Researcher: The target is an archaeal thioredoxin-dependent peroxiredoxin, with this sequence: MASLLAPGTVAPDFTARDQDGNPVRLEDLRGRPVVLYFYPADDTPGCTREACAFRDRIEAFRSAGALVFGVSTQDEASHREFRDKYALNFPLLADPTKELSRRYNALGLLGVAKRVTYVIGPEGTIRAAFQKVDPKAHEREALRAVAAIQGGTP

The starting minibinder is: SEQELREFRERVDSMTKQEVLNGLMEDIETAYQSGETEEEKAEAVARTIRLARKFAPIAFKKLNQ

Predicted structure:
């Protein structure tokens, strides 16, 4: 249906709160690569495998200067439980209005986020966008895209 | 909720019949692919179908003209 936002596109701006109520605004993140991954639901098998893959590799993202954020349409309290249960070590953004998911063409017809990952360059444009069947492939492909940015692509 | 139904109706009203069908199938496929075992796949699809039933009157009206 709706295509992923293409590489080269200016990433849609957003302000969203993480699981602890802290505001995150995309415009404030300039200068660093941003991994923004959308997932259907907290504490479900595929979404847990995906989050744990990012958790287990977070130091690789940090070493590359990148920030990682997960997004679903559930609220802060749900994200806080998910974070605590699996000892997640990166922010989970709440999108209960579904506007962030809609702007990134990541909102399913029934109002649940799709499993889609974007890598946003330090300049604020999309550098990679993908929708993989294997939940764990999202971490692997995101890290590859972040590494390509670090490797000297202006 | 009444707001969720209104939002769904507005979304569907802006879509063609084929787009609605494709969106529903995509949501079901996403659920199916989220599970690893057959039991997980079945549970995820069942949850998606239960969610879709909430919106069924609106969707059927659109798909039936």
């Amino acid at each position: 249906m709706a295509s992923l936002l293409a590489p080269g596109t200016v990433a849609p701006d957003f302000t969203a709160r993480d699981q602890d109520g802290n505001p995150v605004r995309l415009e404030d993140l300039r200068g660093r690569p941003v991994v923004l991954y959308f997932y259907p639901a907290d504490d479900t098998p595929g979404c847990t495998r995906e989050a744990c893959a990012f958790r287990d590799r977070i130091e690789a993202f940090r070493s590359a200067g990148a920030l990682v954020f997960g997004v679903s349409t559930q609220d802060e309290a749900s994200h806080r439980e998910f974070r605590d249960k699996y000892a997640l070590n990166f922010p989970l953004l709440a999108d209960p209005t579904k506007e962030l998911s809609r702007r990134y063409n990541a909102l399913g017809l029934l109002g649940v986020a799709k499993r889609v990952t974007y890598v946003i360059g330090p300049e604020g444009t999309i550098r990679a966008a993908f929708q993989k069947v294997d939940p764990k492939a999202h971490e692997r492909e995101a890290l590859r895209a972040v590494a390509a940015i670090q490797g000297g692509t202006p | 909720s009444e707001q969720e139904l209104r939002e769904f109706r507005e979304r569907v009203d802006s879509m063609t019949k084929q787009e609605v069908l494709n969106g529903l199938m995509e949501d079901i496929e996403t659920a199916y692919q989220s599970g690893e075992t057959e039991e997980e796949k079945a549970e995820a699809v069942a949850r998606t179908i239960r969610l879709a039933r909430k919106f069924a009157p609106i969707a059927f009206k659109k798909l039936n003209q």

Modeller: All structures and binding effects here come from computation rather than measurement.

Researcher: What does E19→M, in the binder's second helix, do?

Modeller: Predicted affinity is essentially unchanged. Either side chain only grazes the target's M1, and binder M15 loses its contact with that residue. The starting design remains the current lead.

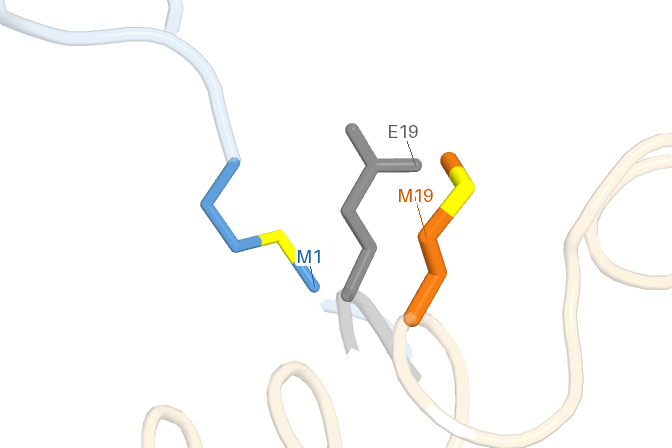
E19→M beside target M1, with the old side chain in gray, the new one in orange and target residues in blue. Dashes in these pictures mark polar contacts in a single prediction; a bond that most other predictions lack is treated as absent in the text.

Researcher: And E26→D, further along that helix?

Modeller: Computed binding holds level, and the edit is not kept. Glutamate lies against the target's K114 and forms a salt bridge, whereas the shorter aspartate hardly reaches it. That bridge seems to contribute little here.

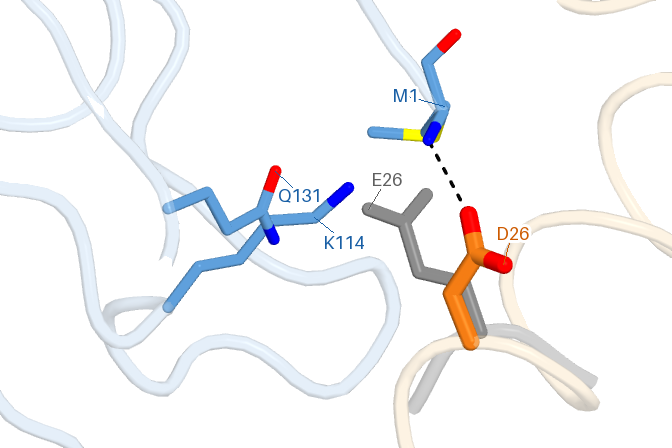
E26→D with target M1, K114 and Q131.

Researcher: What about F8→I + A52→W, in the first and third helices?

Modeller: The modelled interaction gets much weaker, so both are dropped. F8 rested on the target's L109 and A52 on its L110, but the variant cannot be placed reliably. Isoleucine may cover too little, or tryptophan may be too bulky; this round cannot separate them.

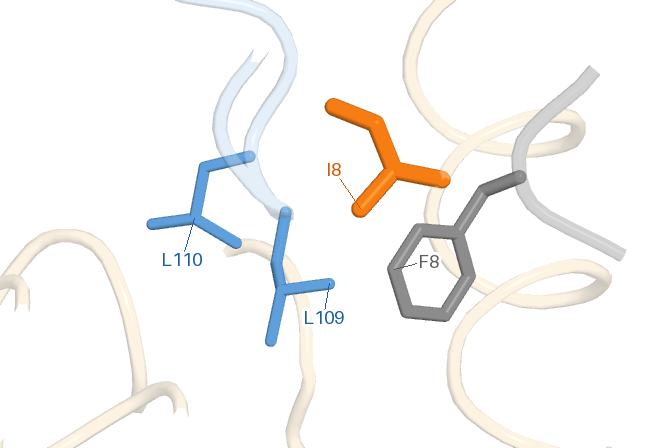
F8→I with target L109 and L110.

Researcher: How does E26→F + E40→R + A52→S fare?

Modeller: Predicted affinity is far lower, with no dependable binding arrangement, and the current lead stands. E40, in the third helix, touched the target's P45 and paired with its R49, which arginine could repel. The other edits remove the charge facing target K114 and put a polar group beside target L110, so the blame may be shared.

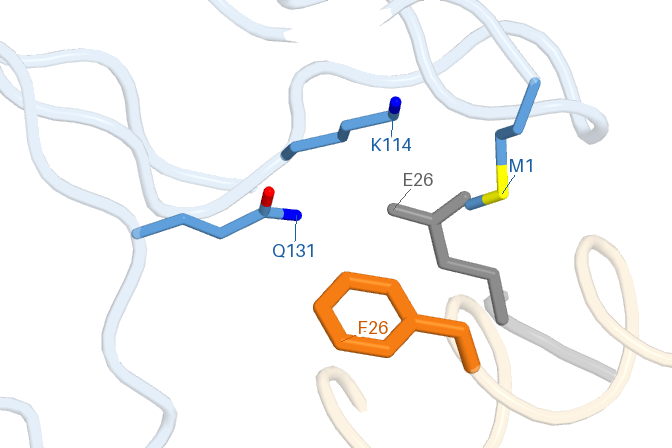
E26→F with target M1, K114 and Q131.

Researcher: What happens with A52→F alone?

Modeller: Computed binding goes up, making this the current lead. Alanine already touched the target's L110, but phenylalanine probably buries more of that greasy side chain. The gain comes even though binder M15 lets go of target M1.

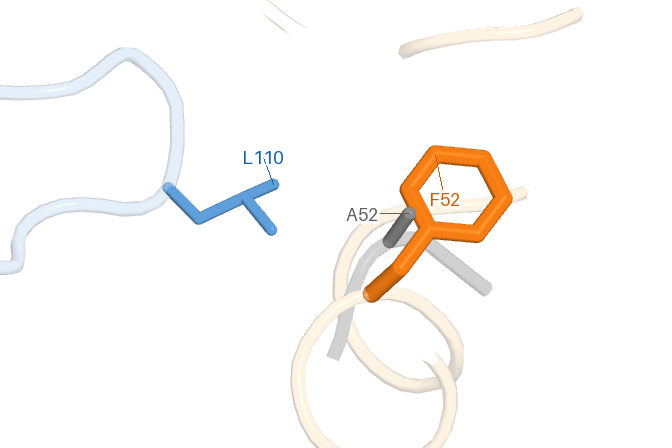
A52→F with target L110.

Researcher: And T30→Q + S34→D in the second helix, + I49→M in the third?

Modeller: Together they are predicted to boost binding, and all are carried forward. T30 only brushed the target's P40; glutamine lies against P40 and K114 and hydrogen-bonds to the backbone of A113 and R115.

At binder position 34, aspartate turns serine's hydrogen bond with target R115 into a salt bridge. It also adds hydrogen bonds to the target's T44 and the backbone of G46 and C47, at the start of a helix, where exposed amides generally welcome a negative charge. Binder E26 loses some contact, and position 49 stays clear of the target. The new polar network is the likely cause, though no edit is isolated.

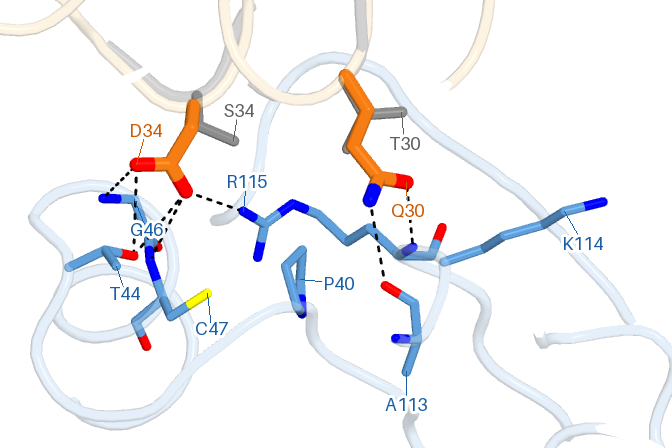
S34→D and T30→Q with target P40, T44, G46, C47, A113, K114 and R115.

Researcher: What does F55→K do in the third helix?

Modeller: The modelled interaction gets weaker, so F55 stays. Its ring lay against the target's L110, and lysine trades that for a hydrogen bond to L110's backbone. Binder F8 also shifts from L109 to L110, and binder R47 leaves target T44. In this design, the bond apparently cannot make up for the lost packing.

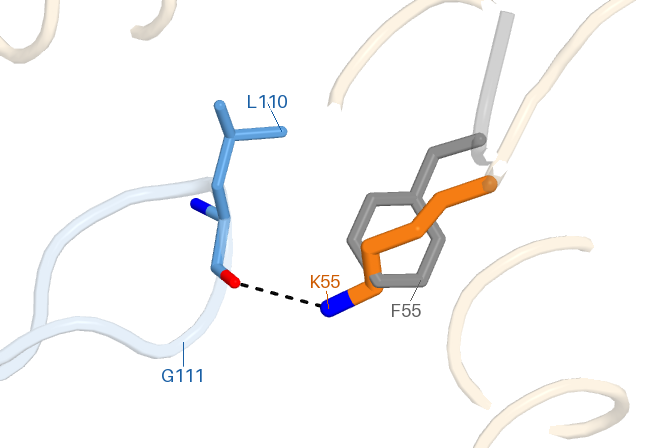
F55→K with target L110 and G111.

Researcher: How about T48→F + A59→V, also in the third helix?

Modeller: Predicted affinity is higher, and the pair joins the current lead. Threonine scarcely reached the target's L110, whereas phenylalanine packs against it. Binder F8 now touches L110 too, although D27 no longer packs there. Binder R11 gains a hydrogen bond to target G108's backbone, and E26 settles back against target K114. Position 59 has no stable target contact, so a fuller hydrophobic enclosure of L110 is the likelier explanation, though valine could help indirectly.

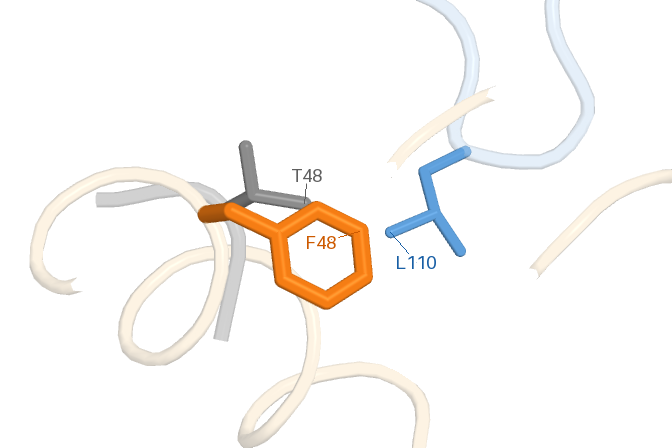
T48→F with target L110.

Researcher: What comes of G23→T + Q30→E + L51→V?

Modeller: Computed binding goes down sharply, and none is kept. T23, in the second helix, adds contacts with the target's M1 and L109, and V51, in the third, still touches its L110. E30 keeps the hydrogen bond to target R115's backbone but loses the one to A113 and the packing on P40. Unlike glutamine, glutamate cannot donate a side-chain hydrogen bond, which may matter. Binder E26 and D27 lose contacts too, so the cause is uncertain.

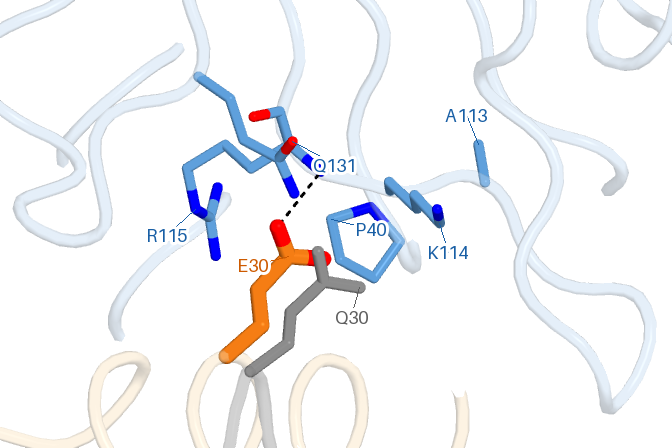
Q30→E with target P40, A113, K114, R115 and Q131.

Researcher: And L24→Q + D34→Q + F55→L?

Modeller: This set is predicted to diminish binding greatly and is discarded. No trustworthy complex emerges, so I can only reason from the old contacts. L24, in the second helix, lay against the target's L109 and L110, a poor setting for a polar amide. Q34 gives up the charge that paired with target R115, and L55 offers L110 less surface.

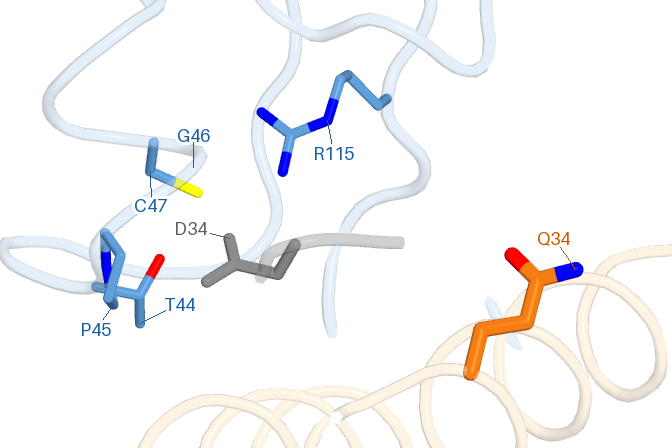
D34→Q, overlaid on the current lead's pose, with target T44, P45, G46, C47 and R115.

Researcher: What about R11→M, in the first helix, + F55→K?

Modeller: Predicted affinity stays about the same, as does the current lead. R11 touched the target's L107 and hydrogen-bonded to the backbone of G108 and L109; methionine simply rests on L109. K55 both packs against target L110 and bonds to its backbone, though it sits near the target's like-charged K98. Binder L24 loses contact with L109. Gains and losses may roughly cancel.

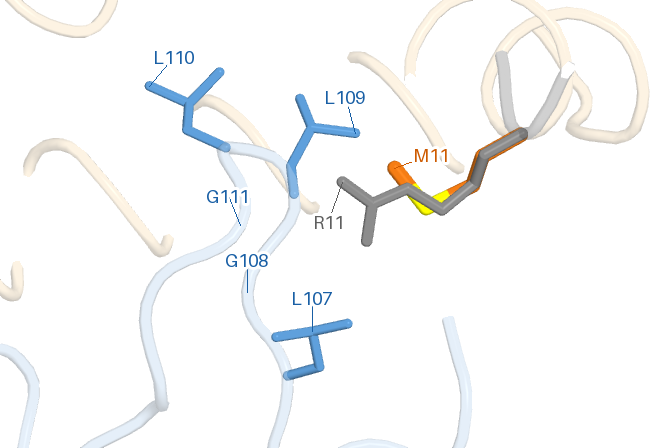
R11→M with target L107, G108, L109, L110 and G111.

Researcher: How does R11→E + L24→P + E40→K turn out?

Modeller: The modelled interaction gets far weaker, with no reliable placement, and all are rejected. Each edit is a plausible culprit. Glutamate cannot donate arginine's hydrogen bonds to the target backbone, proline tends to break a helix, and lysine puts a positive charge opposite the target's R49.

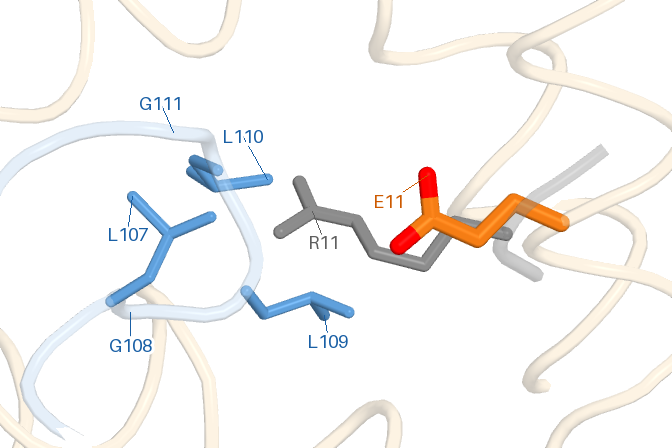
R11→E, overlaid on the current lead's pose, with target L107, G108, L109, L110 and G111.

Researcher: And F55→K by itself, now that the binder has F48 and V59?

Modeller: Computed binding barely moves, and F55 is retained. Lysine hydrogen-bonds to the backbone of target L110 and, unlike in the earlier background, also packs against it, while binder L24 slips off target L109. Perhaps F48 makes the ring at 55 less necessary. The result also suggests that R11→M was roughly neutral alongside K55.

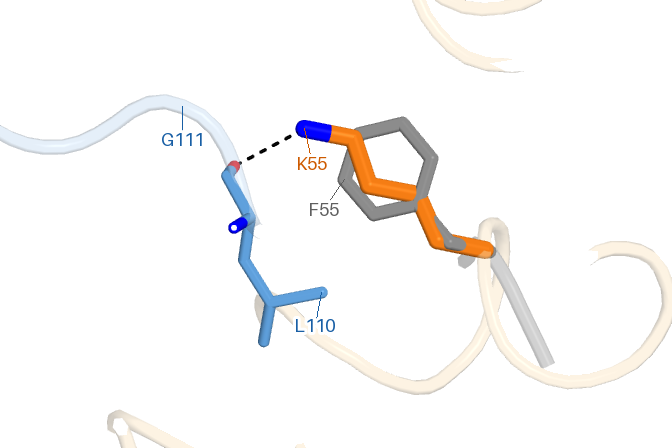
F55→K with target L110 and G111.

Researcher: What does F55→I do?

Modeller: Predicted affinity is lower, so the current lead holds. Isoleucine still touches the target's L110, but binder F8 and F52 no longer do. Its short, branched shape may disturb the cluster, without offering lysine's compensating hydrogen bond.

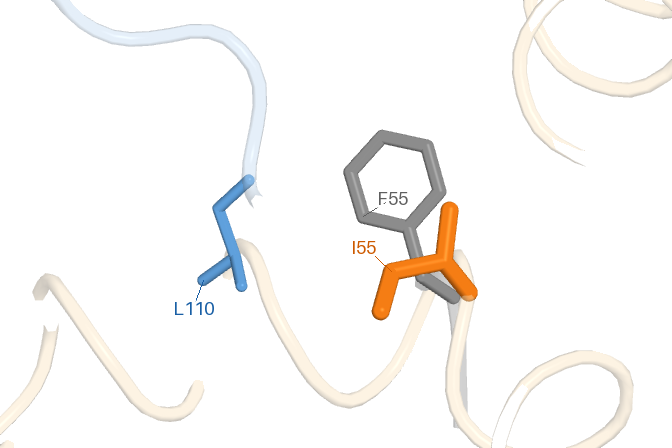
F55→I with target L110.

Researcher: What about R11→Y + E26→D + F52→A?

Modeller: Computed binding goes down, and these are set aside. Y11 rests on the target's L109 without arginine's backbone hydrogen bonds, D26 loses target K114 and Q131, and A52 only skims target L110. Binder L24 also comes off L109. Since A52→F helped alone and E26→D was neutral earlier, losing the ring is a reasonable suspect, though Y11 may contribute.

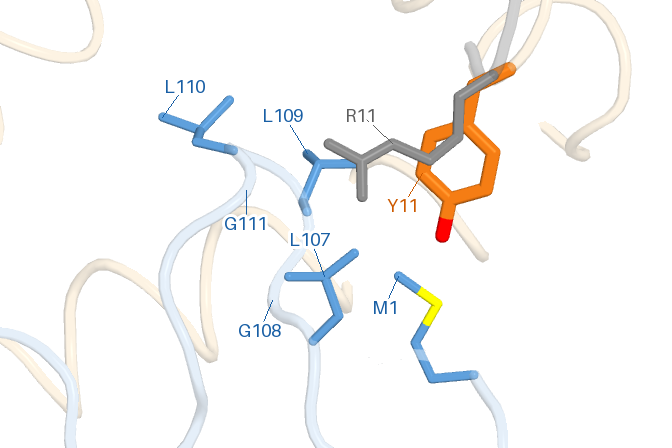
R11→Y with target M1, L107, G108, L109, L110 and G111.

Researcher: And M15→Q, in the loop after the first helix, + R47→K in the third?

Modeller: The pair is predicted to diminish binding and is not adopted. Methionine lay against the target's L109, which polar glutamine hardly touches. Arginine packed against target T44, whereas lysine merely brushes D43. Binder R11 and D34 also lose hydrogen bonds to target G108 and R49, respectively, suggesting that both parts of the interface loosen.

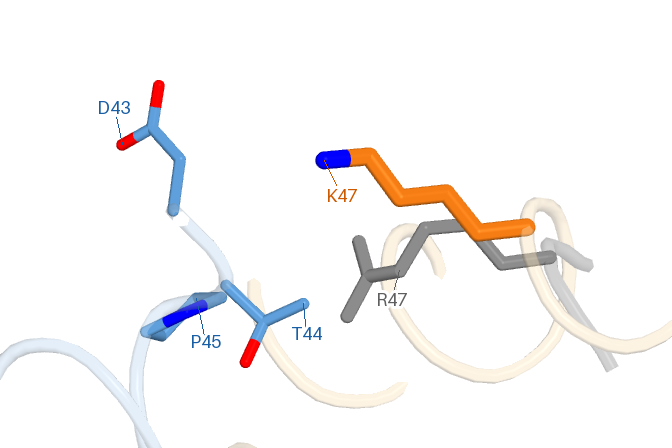
R47→K with target D43, T44 and P45.

Researcher: Which design comes out best overall?

Modeller: The one carrying T30→Q + S34→D + T48→F + I49→M + A52→F + A59→V. Its predicted affinity is far higher than the starting design's, and its interface is modelled with confidence. Its sequence is: SEQELREFRERVDSMTKQEVLNGLMEDIEQAYQDGETEEEKAEAVARFMRLFRKFAPIVFKKLNQ

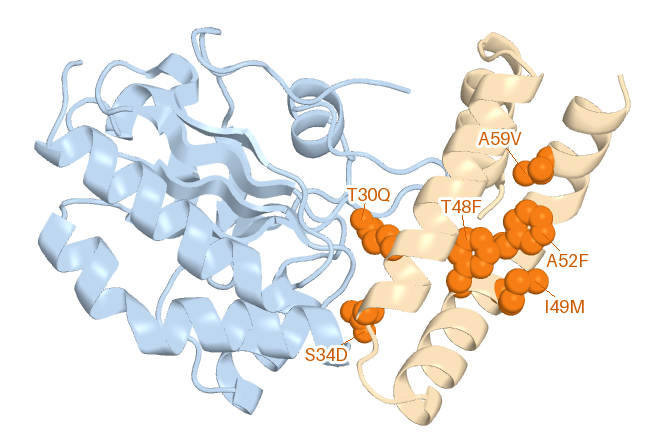
The final complex, with the target in pale blue, the binder in pale orange and side chains that differ from the start as orange spheres.

Researcher: So what does this target want from a binder?

Modeller: The predictions favor a hydrophobic cradle for the target's L109 and L110, built from binder F8, M15, L24, F48, L51, F52 and F55. Phenylalanine at 52 has the clearest support, while 55 tolerates lysine in the design with F48 and V59. Binder D27 and R11 hydrogen-bond to that loop's backbone, although R11 appears replaceable.

They also favor a polar anchor: an amide at binder position 30 for the backbone of target A113 and R115, and aspartate at 34 for the target's T44, G46, C47 and R115. Acidic binder residues at 36 and 40 face target R49, and binder R47 rests on T44. Positions 19 and 26 look more forgiving.

Avoid isoleucine at binder position 55. On less certain evidence from combined edits, also avoid positive charge at 40, glutamate at 30, losing the aspartate at 34, proline at 24, and small or polar replacements for the rest of the cradle.